Side-chain substitutions in a minibinder for an Algoriphagus DUF3347 protein

The target is a DUF3347 domain-containing protein from Algoriphagus.

Target sequence: MKKSILYASIISFVFFSCGENSTTDQAKEETQTSDIPDSSNSISIAKTQATSSLIDSYLVVKDALVADNAPIVRSSTDELLHALENFDFDAVEDNSGELAKLQQEAIALSEKLKSEDIAIQRENFQDLSLVLVDFIKIAGADRTLYHQYCPMYKGNQGGMWLSANDEIKNPLFGSTMLNCGSVEETLSIN

Starting binder sequence: DEEIRRIIKIILRIEIIIYRIIIKILRYLLKKNENNRKARIYIRQMIQKTQRKERKVRKLLDALD

Here is the predicted structure of the unmutated complex.
Amino acid sequence: MKKSILYASIISFVFFSCGENSTTDQAKEETQTSDIPDSSNSISIAKTQATSSLIDSYLVVKDALVADNAPIVRSSTDELLHALENFDFDAVEDNSGELAKLQQEAIALSEKLKSEDIAIQRENFQDLSLVLVDFIKIAGADRTLYHQYCPMYKGNQGGMWLSANDEIKNPLFGSTMLNCGSVEETLSIN
Amino acid sequence: DEEIRRIIKIILRIEIIIYRIIIKILRYLLKKNENNRKARIYIRQMIQKTQRKERKVRKLLDALD
């Protein structure tokens, strides 16, 4: 009960402010701006090879979902689990202390990708993406990654994933809405 | 009008501060819910939604400069 009241209060406040939909969006068309750096947000993350196998295996799963290929999602899950289970925590700085928890969550979600049902695979892949974006922001990456977002997933709840390519190929819809999305954030290595 | 523009920019800056506070509260709740996977996923979704709102407001604020 106490947690539910707190969540409801936070959700209300966020939804009350929801709205880019207001006149503020209109103002940007009317301002005198010759400077339009409408690039997606860019954040700097640590450069490391420690996550390279994890990122490779995640992207193989993503591409299988883009291709509507549940058997390939299932068969590529073993490499993703291997990369997560054998992650070298000593190779990275974890100032938050959260990487071990994130790894455990990612493993649990990745196991659900062994489902025969692509809808179950996609649902857990989206949740996995939420966990892995935090993991990678803490641990670092060996390449630039794009946080991509489709607002229409799950009845307009929206869904996110990571890609090494800024071109939108949507793994949550596959061929049904292959181009649904935009780059919301760029995770740039330094 | 320049005065209206200044007032809008102040409101947008306050909105950004509010979103950052909300994100801090959500991150605290995430730690307090370490054994509830469904709650943690829901809280992560809320953090992402709040961050998207902040990014939109920052983009608008930058356009008004």

All structures and effects on binding described here are computed predictions, not measurements.

The first trial, R5N/R52W, is expected to leave binding about the same. Binder position 5 makes no lasting contact with either side chain. In the second helix, W52 lies against the target's Y149 and E184, as arginine does, and also reaches P151. The binder shifts, however, and its R40 loses packing against the target's K101 and E105. The starting sequence remains the working design.

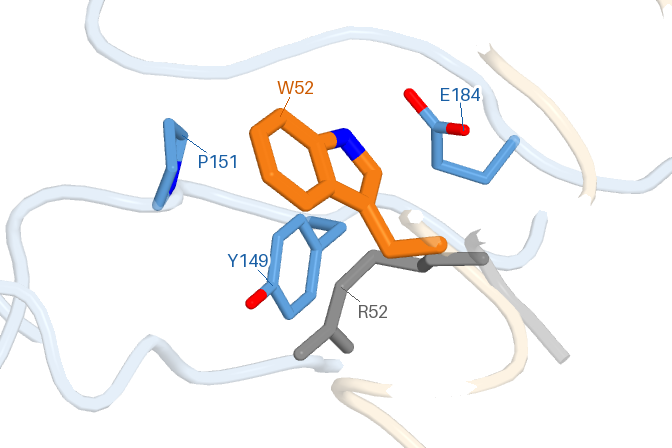
R52W beside target Y149, P151 and E184, with the old side chain gray, the new one orange and target residues blue. Dashes in these pictures mark polar contacts in a single prediction; only those that persist from model to model count as bonds in the text.

A39M/R44F is expected to hurt badly, and the model cannot place this variant reliably. Binder A39 has no lasting contact, but R44 forms salt bridges with the target's E105 and D134 and rests against L130 and V131. Phenylalanine could offer nonpolar surface but no charge, a likely cause of the loss, although M39 may contribute.

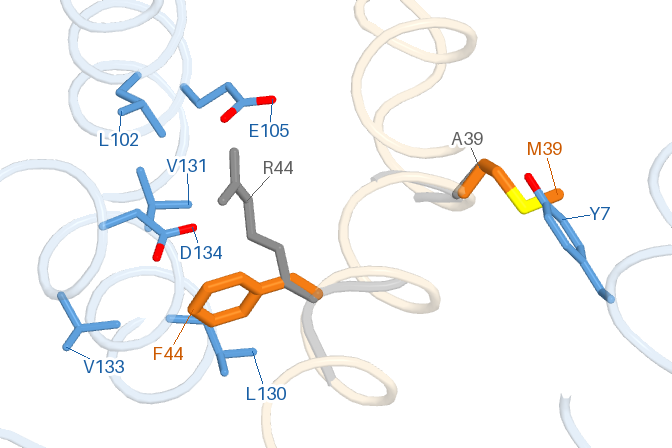
A39M/R44F laid onto the working design's pose, near target E105, L130, V131 and D134.

I41L/R55K is also expected to hurt greatly. Binder I41 sits against the target's D127, while R55 pairs with E184 and E185. Both substitutions preserve chemical character, and with no dependable complex to inspect, the contacts do not explain the loss.

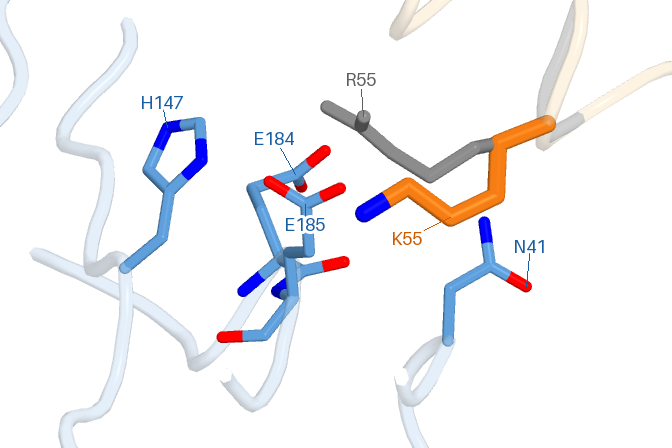
R55K laid onto the working design's pose, near target N41, E184 and E185.

With I43V/Q45H, the expected harm is again large, and the binder's placement becomes uncertain. Its I43 has no persistent target contact, whereas Q45 touches the target's L130. A rigid imidazole may fit poorly where a flexible amide lies, but the two effects cannot be separated.

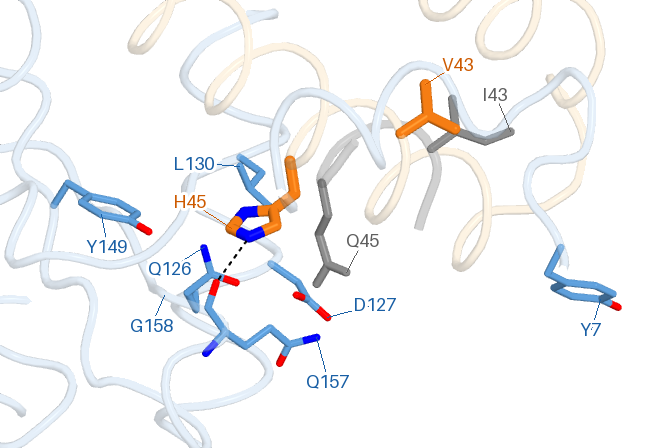
I43V/Q45H near target Q126, D127, L130 and Q157.

N35D/R40Q is expected to hurt severely and yields no convincing complex. Binder N35, in the loop, only grazes the target's K101, but R40 lies along K101 and forms a salt bridge with E105. Removing that positive charge while adding a negative one nearby plausibly suits this acidic stretch poorly.

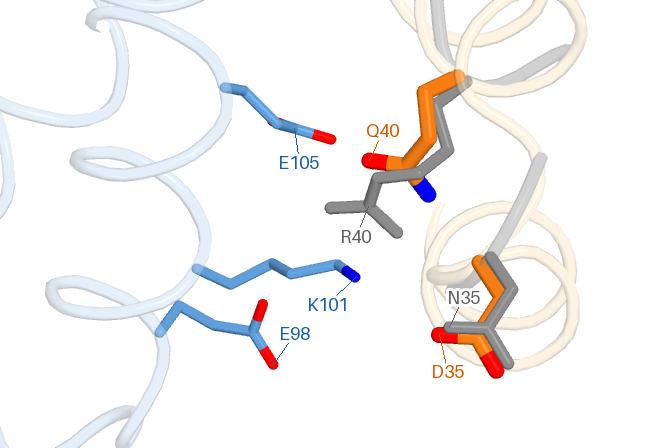
N35D/R40Q laid onto the working design's pose, near target E98, K101 and E105.

R52H/D62A is expected to help. Binder H52 retains the packing against the target's Y149 and E184 and adds a hydrogen bond to E184. As the binder resettles, its Q48 gains a hydrogen bond to target H147 and contact with Y149 and M160. Position 62 has no regular contact before or after, so the compact, polar ring is the likelier contributor, though it is not tested alone. This variant becomes the working design.

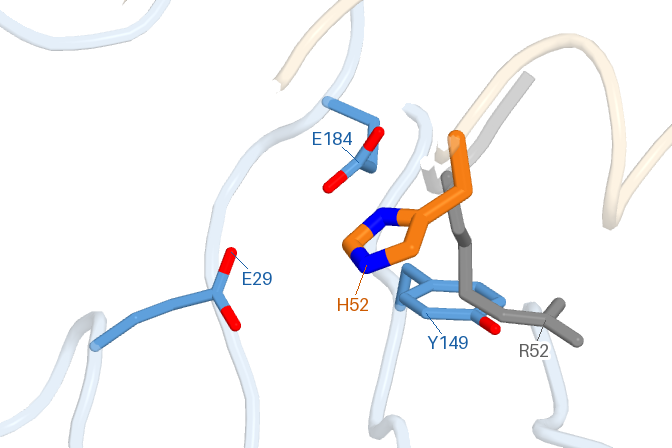
R52H beside target Y149 and E184.

Y19R/E34Y is expected to do considerable harm, leaving the binding arrangement unresolved. In the working design, Y19 of the first helix touches the target's C18, and E34 of the loop touches K101. Arginine replaces an aromatic surface with a charge, and tyrosine puts a bulky ring in the loop; either could be responsible.

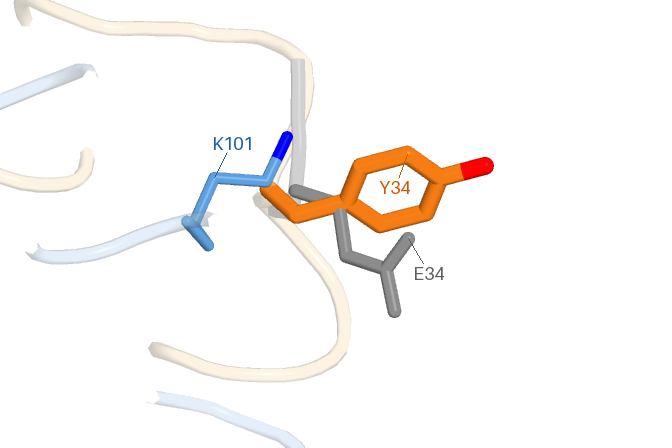
E34Y laid onto the working design's pose, beside target K101.

For K31E/E34Q, little change in binding is expected. Binder position 31 gives up a marginal contact with the target's E98, and Q34 meets K101 through a backbone hydrogen bond. A negative charge at position 34 thus appears dispensable. The working design stays as it is.

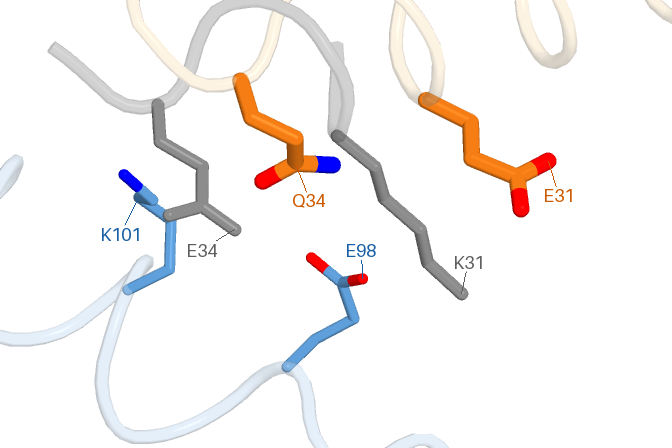
K31E/E34Q near target E98 and K101.

Q48V/R55K is expected to help. Binder V48 gives up glutamine's hydrogen bond to the target's H147 but nestles against L130, H147, Y149 and M160, a largely nonpolar patch that should suit a small hydrophobic group. K55 keeps the salt bridge to target E184, moves its backbone hydrogen bond from E184 to V183, and touches N41. In the adjusted complex, binder R40 gains a salt bridge to target E98, and binder Q45 a hydrogen bond to Q126.

Both substitutions enter the working design, with the credit undivided. Since lysine is acceptable here, the earlier I41L/R55K loss may stem from L41, although the surrounding sequence now differs.

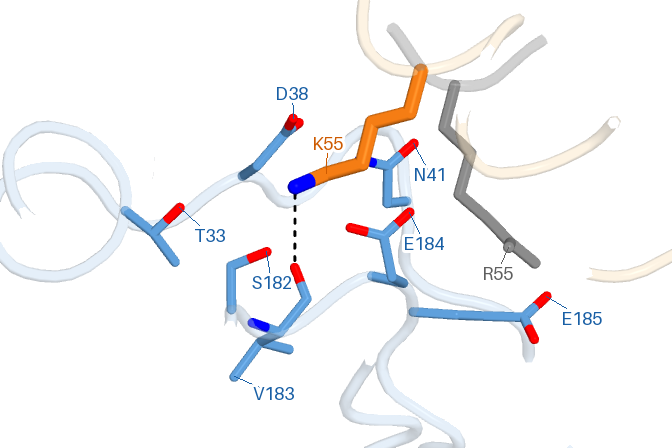
R55K near target N41, V183 and E184.

R27V/Q45L is expected to hurt a great deal. Binder V27 cannot replace arginine's salt bridge to the target's D134. L45 still touches target Q157 but loses glutamine's hydrogen bonds to Q126 and to the backbone of Q157 and G158. The binder's K55 also loses its salt bridge. Both sites seem to need polar groups that these nonpolar side chains lack.

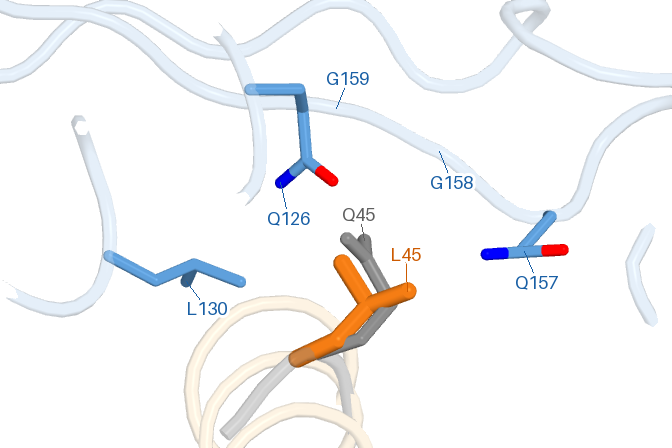
Q45L near target Q126, Q157 and G158.

A large loss is expected from I41K/K53R. Binder K41 adds a salt bridge to the target's D127, and R53 trades lysine's contact with F15 for S17 and C18, hydrogen bonding to the C18 backbone. Yet the binder moves, breaking the links from its R40 to E98 and its Q45 to Q126. The new polar contacts apparently do not make up for the displacement.

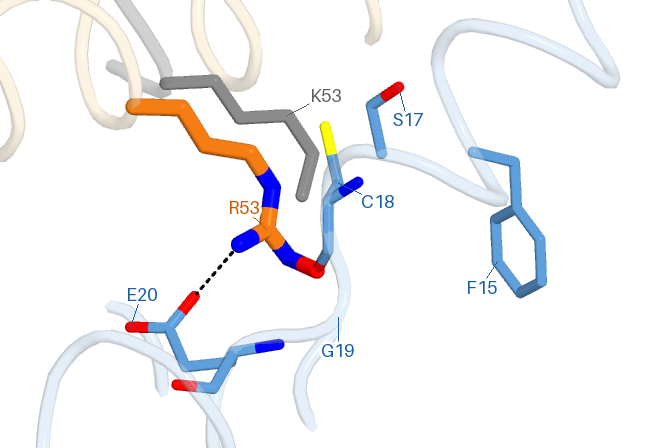
K53R near target F15, S17 and C18.

Y19F/K49Q is expected to make little difference and is not retained. Binder positions 19 and 22 both lose touch with the target's V14, suggesting that this contact matters little. Q49 replaces lysine's hydrogen bond to the backbone of target N156 with one to Q157, a seemingly even exchange along the same loop.

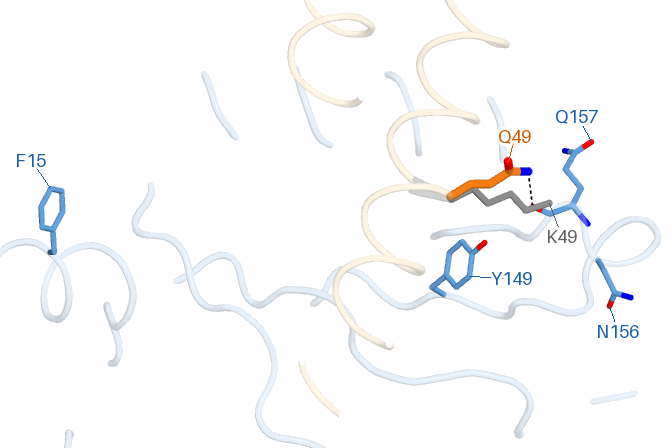
K49Q near target N156 and Q157.

I25W/R40Y is expected to hurt substantially. Binder W25 loses isoleucine's contact with the target's Y7. Y40 only brushes target E105 and D134, whereas arginine pairs with E98 and E105 despite the like charge of nearby K101. The binder shifts, and its R27 and K55 lose their salt bridges too. Together with the R40Q variant, this suggests a need for positive charge at position 40, though neither trial isolates it.

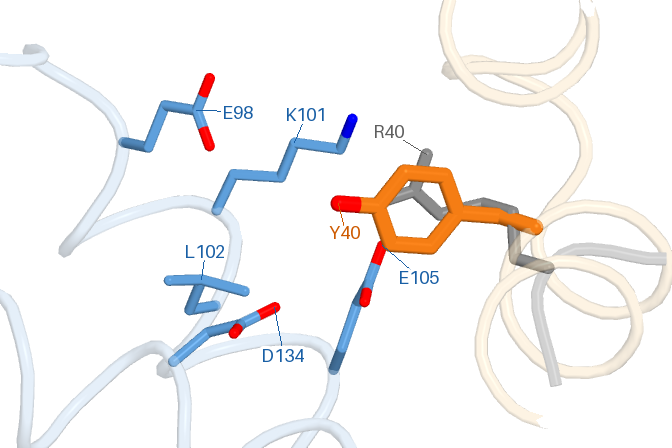
R40Y near target E98, K101, E105 and D134.

V48H/Q51A is expected to hurt. Binder H48 still touches the target's L130, H147 and M160 but no longer Y149, while A51 sheds only faint contacts with H147 and E184. Histidine, larger and more polar, probably fits this patch less well than valine, which stays in the working design.

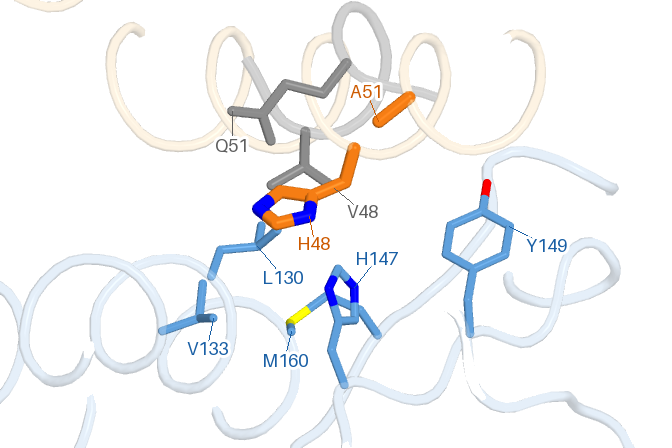
V48H/Q51A near target L130, H147, Y149 and M160.

L29N/K59L is expected to be roughly neutral and is not kept. Binder N29 loses leucine's contact with the target's Y7, and position 59 has no sustained contact in either form. The first helix can apparently spare some of its nonpolar packing.

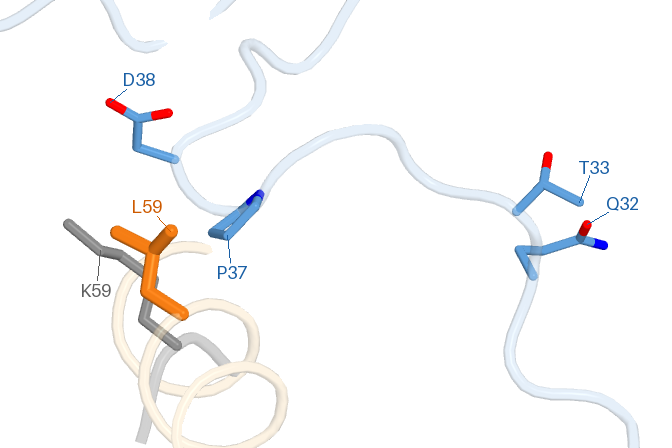
K59L near target T33, P37 and D38.

The best design overall carries Q48V/R52H/R55K/D62A. It has a confidently modelled interface and is expected to bind far better than the starting design.

Final binder sequence: DEEIRRIIKIILRIEIIIYRIIIKILRYLLKKNENNRKARIYIRQMIVKTQHKEKKVRKLLAALD

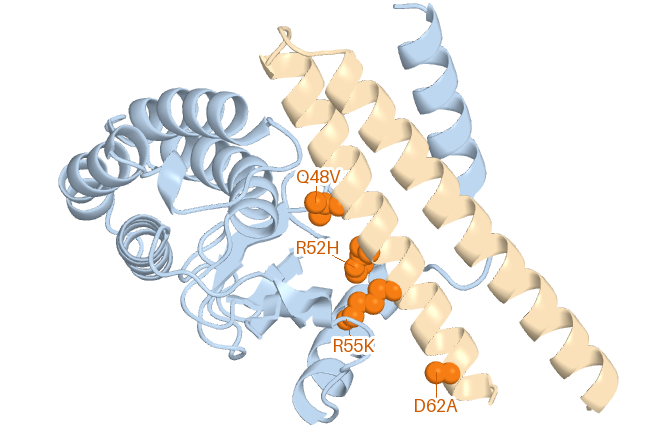
The final complex, with the target pale blue, the binder pale orange and the substituted side chains as orange spheres.

For this target, the predictions favor an interface carried mainly by the binder's second helix. Arginines at binder positions 40 and 44, supported by R27 in the first helix, serve the target's acidic E98, E105 and D134. Isoleucine at binder position 41 rests on target D127, and glutamine at 45 supplies hydrogen bonds to Q126 and the Q157–G158 backbone. Further along, the favored combination is a small hydrophobic residue at 48 against target L130, H147, Y149 and M160, histidine at 52 against Y149 and E184, and a positive side chain at 55 for E184.

Because every substitution comes paired, these preferences are inferences. The predictions argue against neutralizing the three arginines, replacing I41 or Q45, putting histidine at 48, or adding a salt bridge at the cost of established contacts. Binder positions 5, 29, 31, 59 and 62 appear more forgiving.